Engineer: Which surface of the bacterial ferric uptake regulator, a Fur family protein, does this antibody Fv cover?

Target: MGIIKYKTKQQELLLSCFKAMQGRHFTAEDVSAYFQKKNISIGIATIYRQIEKFVAQGVVQKYFLGEQNAACFQYMGEECHKEVSHFHLKCEKCGTLIHLECHDLEKLSSHLMADHGFTLDPFRTVFYGLCKNCSHAANSL

Starting design: VH: QVKLVQSGAEVKKPGASVKVSCKASGYTELLNDVAWVRQAPGQGLEWIGEIAYSYGVTNYAQKFQGRATMTADTSTSTVYMELSSLRSEDTAVYYCARNDYFFDAIDVWGQGTTVTVSS VL: DIQMTQSPSSLSASVGDRVTITCQASQDDDDFENWYQQKPGKAPKLLIYYTDFLESGVPSRFSGSGSGTDYTFTISSLQPEDIATYYCQQDFFDTETFGGGTKVEIK

Analyst: Mainly the helix running from I44 through R49 to K53, the loop before it, and a patch around K9, Q10 and L13. All structures and binding effects here are computed, not measured. H: and L: mark the binder's heavy and light chains, and target residues have no prefix. Numbering is sequential along each chain.

Engineer: The first trial is H:T58A. What's its effect on binding?

Analyst: Positive, and strongly so in the prediction. This CDR-H2 residue only grazes I44 and A45, before and after. Nearby, H:A52 gains contact with Y48, and H:N59 switches its hydrogen bond from the T46 side chain to the backbone. Alanine may let the loop settle differently, though the contacts hardly explain so large a gain. This becomes the running best.

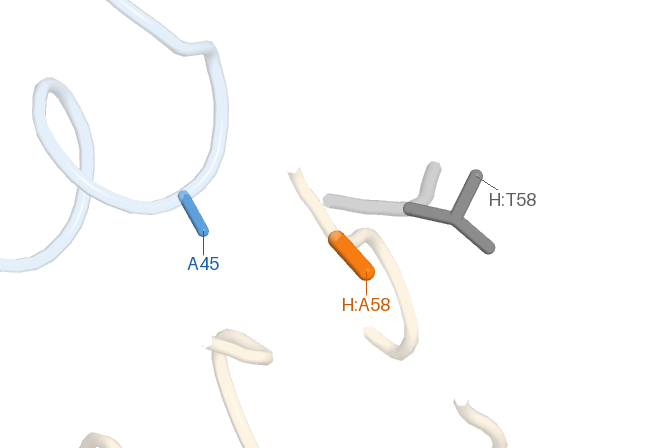
H:T58A beside target A45, with the old side chain gray, the new one orange and the target blue. Dashes in these pictures mark polar contacts in a single prediction; some don't hold up in repeat predictions, and the text doesn't count them.

Engineer: Is H:L31T favourable or unfavourable for binding?

Analyst: Unfavourable, as modelled, so it is set aside. Neither side chain makes lasting target contact from this CDR-H1 position. The cost may be indirect, since H:E50 loses a hydrogen bond to T46 and H:N59 loses those to the I44 and T46 backbone.

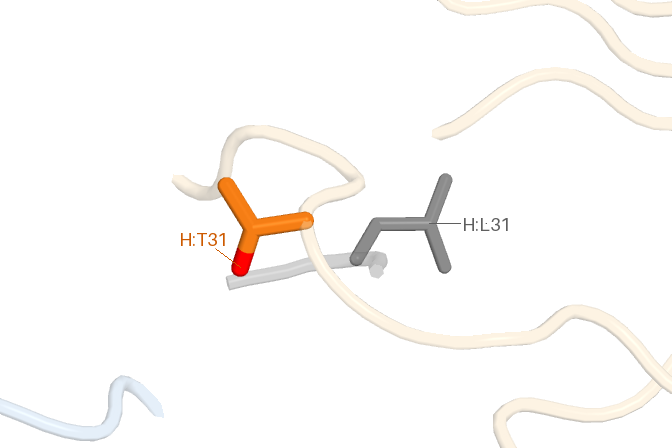
H:L31T, with no target residue near enough to draw.

Engineer: Is L:F93L an upgrade over the running best?

Analyst: No, it's a predicted downgrade. In CDR-L3, phenylalanine rests against Q10, L13, L14, I40 and I42. Leucine no longer reaches L14 or I40, and the residue's backbone bonds to Q10 and T46 go. In this setting, it probably fills the largely hydrophobic patch less well.

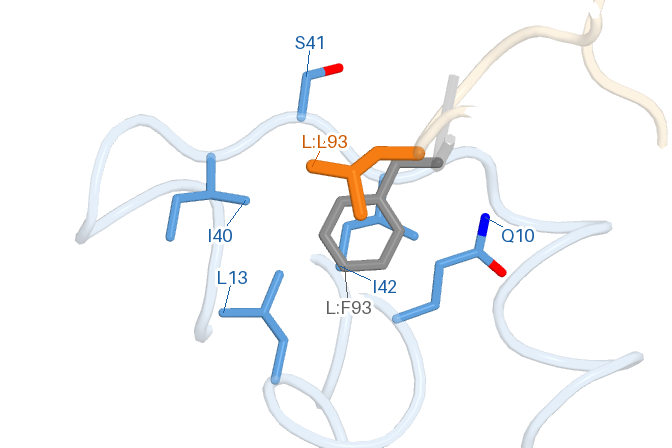
L:F93L among target Q10, L13, I40 and I42.

Engineer: Does combining H:F102Y, L:Y50F, L:F92T and L:F93N weaken binding?

Analyst: Yes, predicted binding falls sharply, and no reliable pose emerges. Beforehand, H:F102 in CDR-H3 only brushes I3, L:Y50 in CDR-L2 meets Y6, and L:F92 and L:F93 cover Q10 and the hydrophobic patch. Making both CDR-L3 rings small and polar could be costly, but no replacement is isolated.

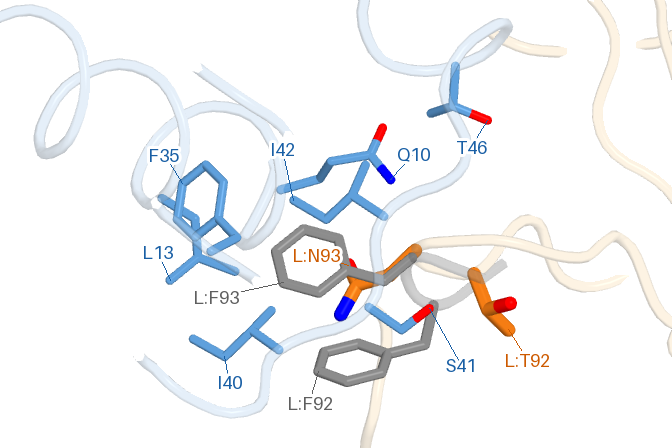
L:F93N and L:F92T near target Q10, L13 and I42.

Engineer: Do H:D33N, L:F53K and L:F93L together strengthen binding?

Analyst: Yes, modelled binding strengthens, and all three are carried forward. The pose shifts. In CDR-H1, H:N33 gives up a salt bridge to R49 but stays against it and bonds to the A45 backbone. L:K53 in CDR-L2 leaves K5 and Y6. L:L93 touches L13 and I42 and forms a backbone bond with G43. Since L:F93L loses alone, its companions or the new pose presumably make the difference.

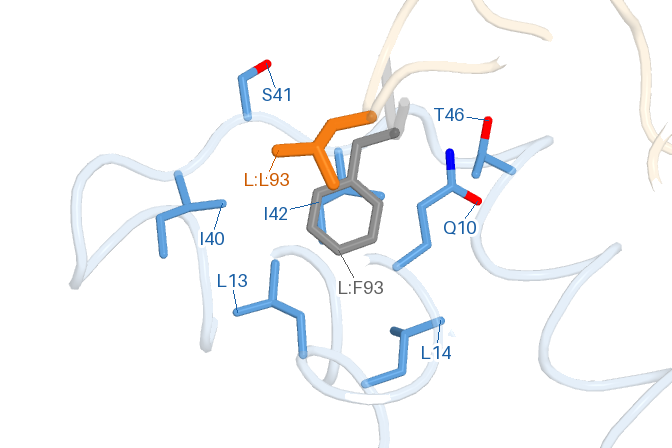
L:F93L with target Q10, L13, L14 and I42.

Engineer: What does H:V57W do to binding?

Analyst: Negative, by prediction. Tryptophan keeps valine's CDR-H2 contacts with I44 and Y48 and adds E29, but H:A52 comes off A45. The bulky ring may disturb the close fit beside the helix.

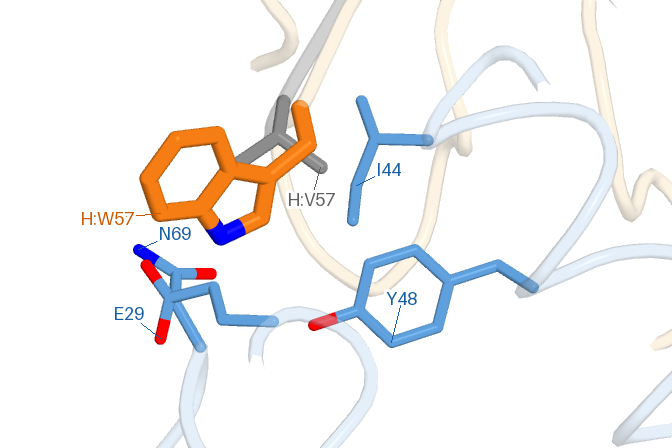
H:V57W among target E29, I44, Y48 and N69.

Engineer: Are H:E50V, L:D31N and L:F92M jointly favourable or unfavourable?

Analyst: Unfavourable in the model. H:V50 in CDR-H2 still touches A45 but cannot keep the salt bridge to R49. L:N31 in CDR-L1 loses the K9 contact and a backbone bond to Y6, while L:M92 retains its backbone bond to Q10. Removing acids near basic target residues is a plausible cause.

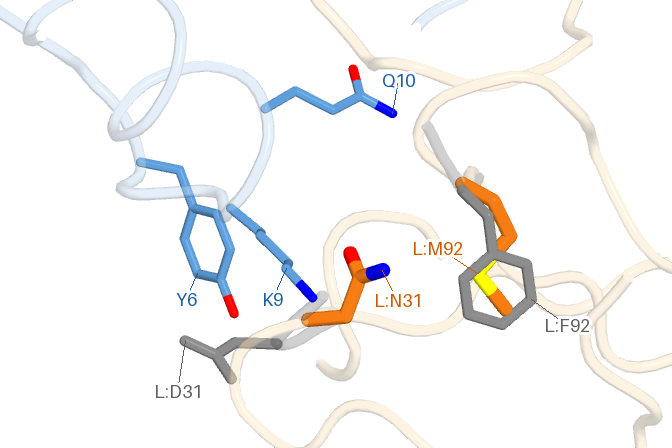
L:D31N and L:F92M near target Y6, K9 and Q10.

Engineer: Is the trial with H:Y101L, L:L93V and L:D94G an upgrade?

Analyst: No, it's computed as a sideways move, and the running best stands. H:Y101 in CDR-H3 lies along R49, E52, K53 and A56, whereas leucine meets only K53. L:V93 trades L13 and G43 for Q10, and L:G94 lets go of S41 and I42. New hydrogen bonds from H:E50 and H:N59 to T46 may compensate.

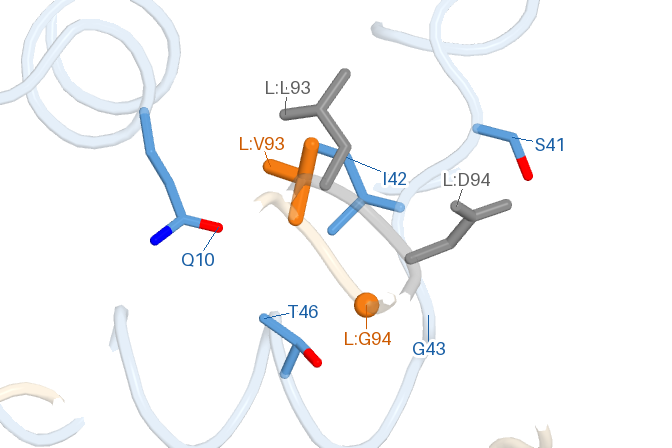
L:L93V and L:D94G beside target Q10, S41, I42 and G43.

Engineer: Do H:S54I, H:A58L and L:T51D weaken binding?

Analyst: Yes, by a wide predicted margin. Isoleucine in CDR-H2 loses the backbone bond from H:S54 to N69. H:L58 still only skims the target near I44, as does L:D51 in CDR-L2 near Y6. These modest contact changes leave the size of the drop unexplained.

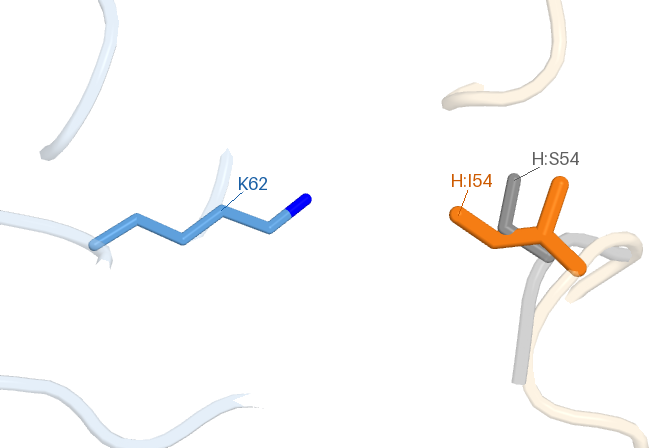
H:S54I near target K62.

Engineer: Do H:Y55F, H:D104L and L:L93F strengthen binding?

Analyst: No, it is expected to get much weaker, and the pose becomes uncertain. H:Y55 in CDR-H2 rests on Y48 and hydrogen-bonds to E52 and K62, while H:D104 in CDR-H3 pairs with R49 and K53 and bonds to Q50. Losing that hydroxyl and carboxylate seems a likelier cause than restoring L:F93 beside L13 and I42.

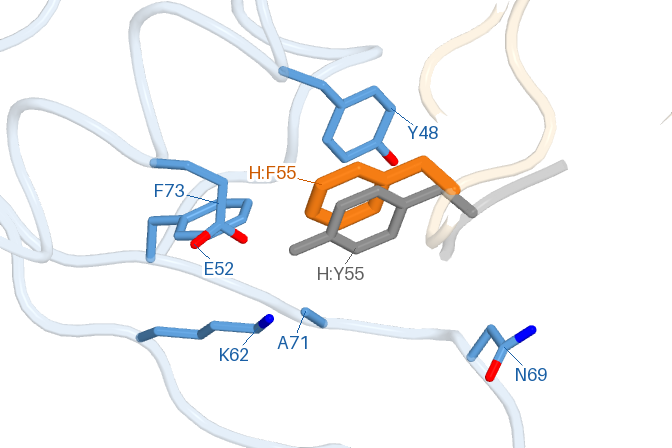
H:Y55F laid onto the earlier pose, near target Y48, E52 and K62.

Engineer: What's the effect of H:Y55H, H:N59G, L:D28E and L:L93R?

Analyst: Negative, as computed. Histidine keeps Y48 and E52 but misses K62. Glycine removes the CDR-H2 amide that touches G43 and bonds to the A45 backbone. L:E28 in CDR-L1 keeps the K9 salt bridge without the backbone bond. L:R93 adds contacts with I40 and T46, apparently too little to offset the losses.

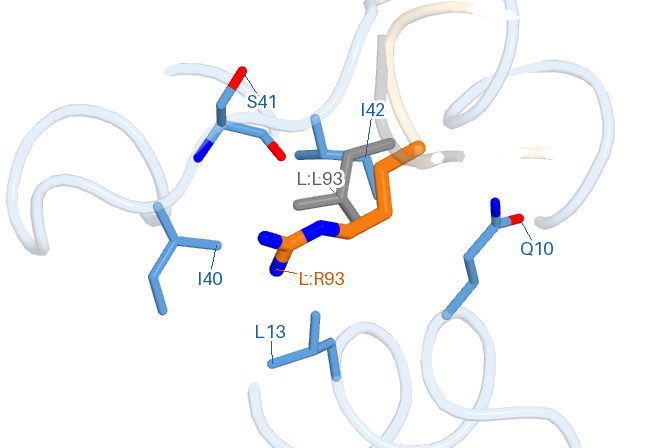
L:L93R among target Q10, L13, I40 and I42.

Engineer: Would you call H:S54K favourable or unfavourable?

Analyst: Neither; it looks neutral in the prediction and isn't kept. Serine's backbone bond to N69 gives way to a glancing contact. That suggests the bond is dispensable, and that its loss alone doesn't explain the earlier drop involving H:S54I.

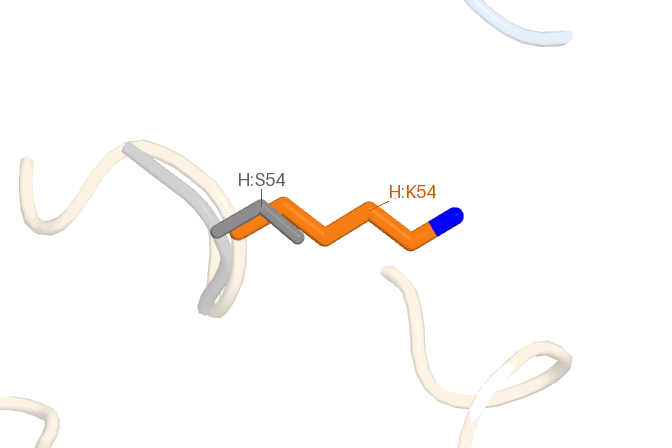
H:S54K, with no target residue close enough to show.

Engineer: Are H:S54I, H:N59F, H:D104E and L:D31N an upgrade together?

Analyst: No, they're a severe predicted downgrade, with no trustworthy pose. The original residues engage N69, the A45 backbone, the R49 and K53 pair, and Y6 and K9, respectively. Phenylalanine cannot supply asparagine's hydrogen bond, and glutamate holds its charge farther out. Either might hurt, but the four effects can't be separated.

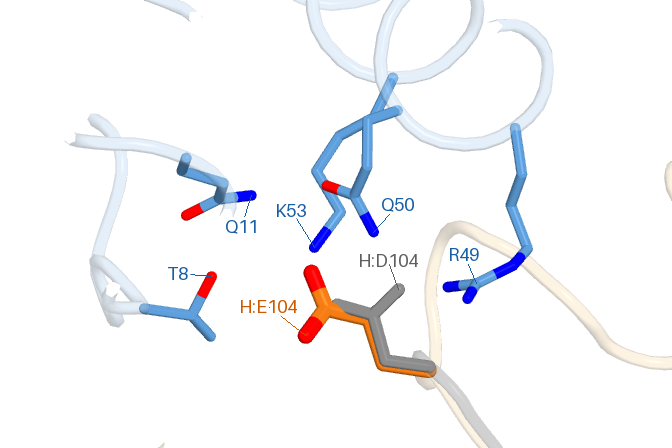
H:D104E laid onto the earlier pose, near target R49, Q50 and K53.

Engineer: Does the set H:E50D, H:A58P, H:Y101G and L:E96D weaken binding?

Analyst: Yes, greatly, according to the model. H:E50 and CDR-L3's L:E96 both lose their salt bridges to R49, probably because aspartate is too short. H:G101 keeps only a backbone bond to K53, without the ring that lies along the helix. H:P58 remains marginal to I44, though proline may constrain the loop, and neighbouring H:N59 loses its bond to A45.

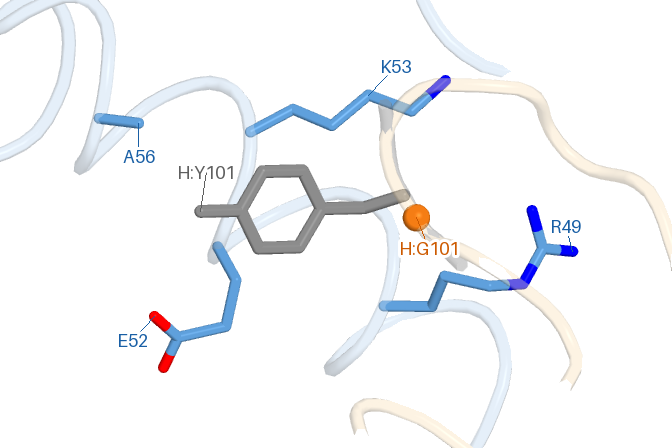
H:Y101G beside target R49, E52, K53 and A56.

Engineer: Do H:L31T, H:F102N, L:D91Y and L:T95S strengthen binding?

Analyst: Yes, predicted binding improves, making this the running best. In CDR-L3, L:D91 has bonds to Q10 and a salt bridge to R49; tyrosine instead lies against R49 and hydrogen-bonds to it. H:T31 just brushes E52, while H:N102 and L:S95, like their predecessors, lack stable contacts. The pose shifts, and H:E50 and H:N59 gain bonds to T46. With other acids already around R49, a ring may be the more useful partner, but the credit belongs to the whole set.

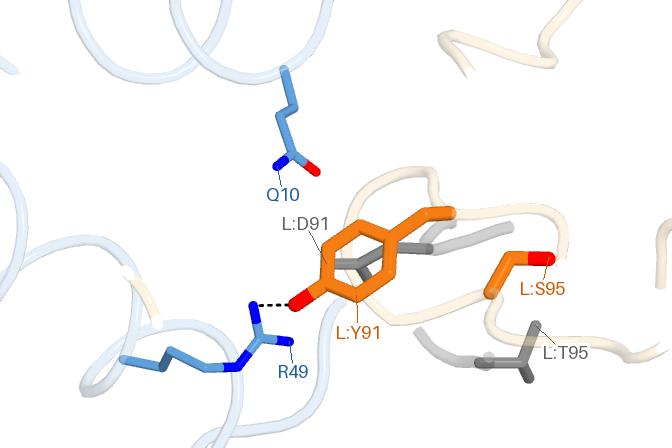
L:D91Y and L:T95S with target Q10 and R49.

Engineer: How do H:N33S, L:D30K and L:F32S affect binding?

Analyst: Negatively, in the prediction. H:S33 bonds to R49 but gives up the A45 backbone. In CDR-L1, L:K30 rests against K9 without the former backbone bond, and L:S32 loses the ring's contact with T8. Like charges side by side and reduced packing may outweigh a new salt bridge from L:D31 to K9.

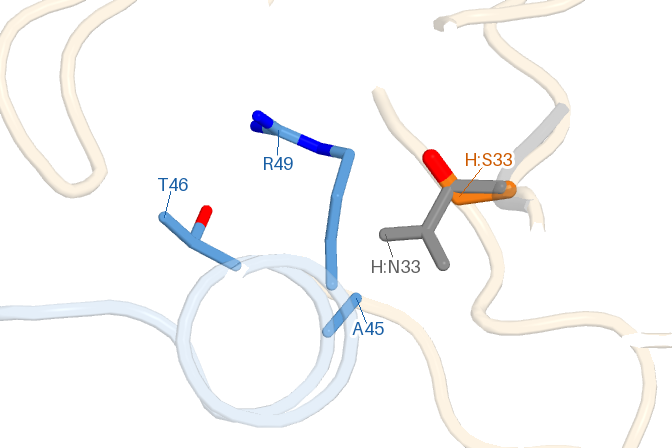
H:N33S near target A45, T46 and R49.

Engineer: Is combining H:N33I, H:N59L, H:Y101T and H:F103Y favourable or unfavourable?

Analyst: Strongly unfavourable as modelled, and the binder can't be placed with confidence. Both asparagines hydrogen-bond to the helix backbone, H:N33 at A45 and H:N59 from I44 to T46, which hydrocarbon side chains cannot do. Threonine also removes the H:Y101 ring, while H:F103 in CDR-H3 has no regular contact to lose. The missing amides are plausible but unproven causes.

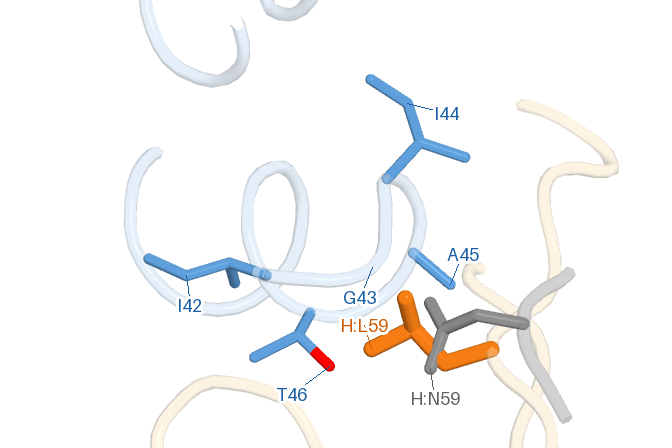
H:N59L laid onto the earlier pose, beside target G43, I44, A45 and T46.

Engineer: Which design is best overall?

Analyst: The one carrying H:L31T, H:D33N, H:T58A, H:F102N, L:F53K, L:D91Y, L:F93L and L:T95S. It is predicted to bind far better than the start, with a confidently modelled interface.

Final design: VH: QVKLVQSGAEVKKPGASVKVSCKASGYTELTNNVAWVRQAPGQGLEWIGEIAYSYGVANYAQKFQGRATMTADTSTSTVYMELSSLRSEDTAVYYCARNDYNFDAIDVWGQGTTVTVSS VL: DIQMTQSPSSLSASVGDRVTITCQASQDDDDFENWYQQKPGKAPKLLIYYTDKLESGVPSRFSGSGSGTDYTFTISSLQPEDIATYYCQQYFLDSETFGGGTKVEIK

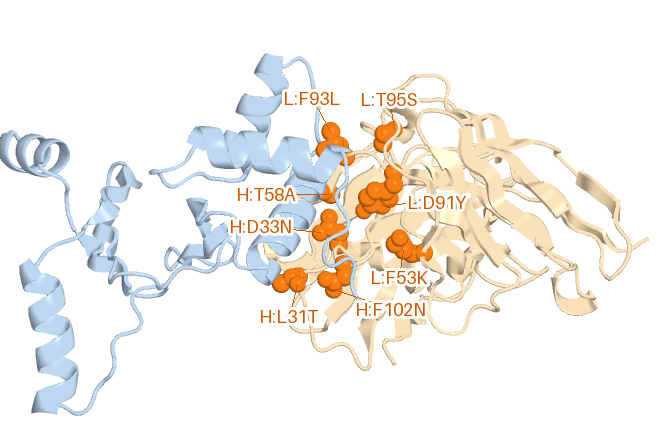
The final complex, with the target pale blue, the binder pale orange and side chains that differ from the start as orange spheres.

Engineer: What does this target want from a binder?

Analyst: The predictions favour surrounding R49 with acids that reach it: H:E50, L:E96 and H:D104, which also pairs with K53. Not every neighbour needs a charge, since the best design sets H:N33, L:Y91 and H:Y101 against it. At the helix's start they favour the H:N59 amide on the backbone, with compact H:A58 and H:V57 alongside. H:Y55 supplies a ring for Y48 and a hydroxyl for E52 and K62. On the light chain, the preference is for acidic CDR-L1 residues near K9, a ring against T8, and hydrophobic L:F92 and L:L93 over Q10, L13 and I42, with leucine's merit depending on context.

They disfavour tryptophan in place of H:V57. Less certainly, because the evidence comes from combined replacements, they argue against shortening or neutralising the retained acids around R49, removing the H:N59 amide, placing lysine beside K9, or making both L:F92 and L:L93 small and polar.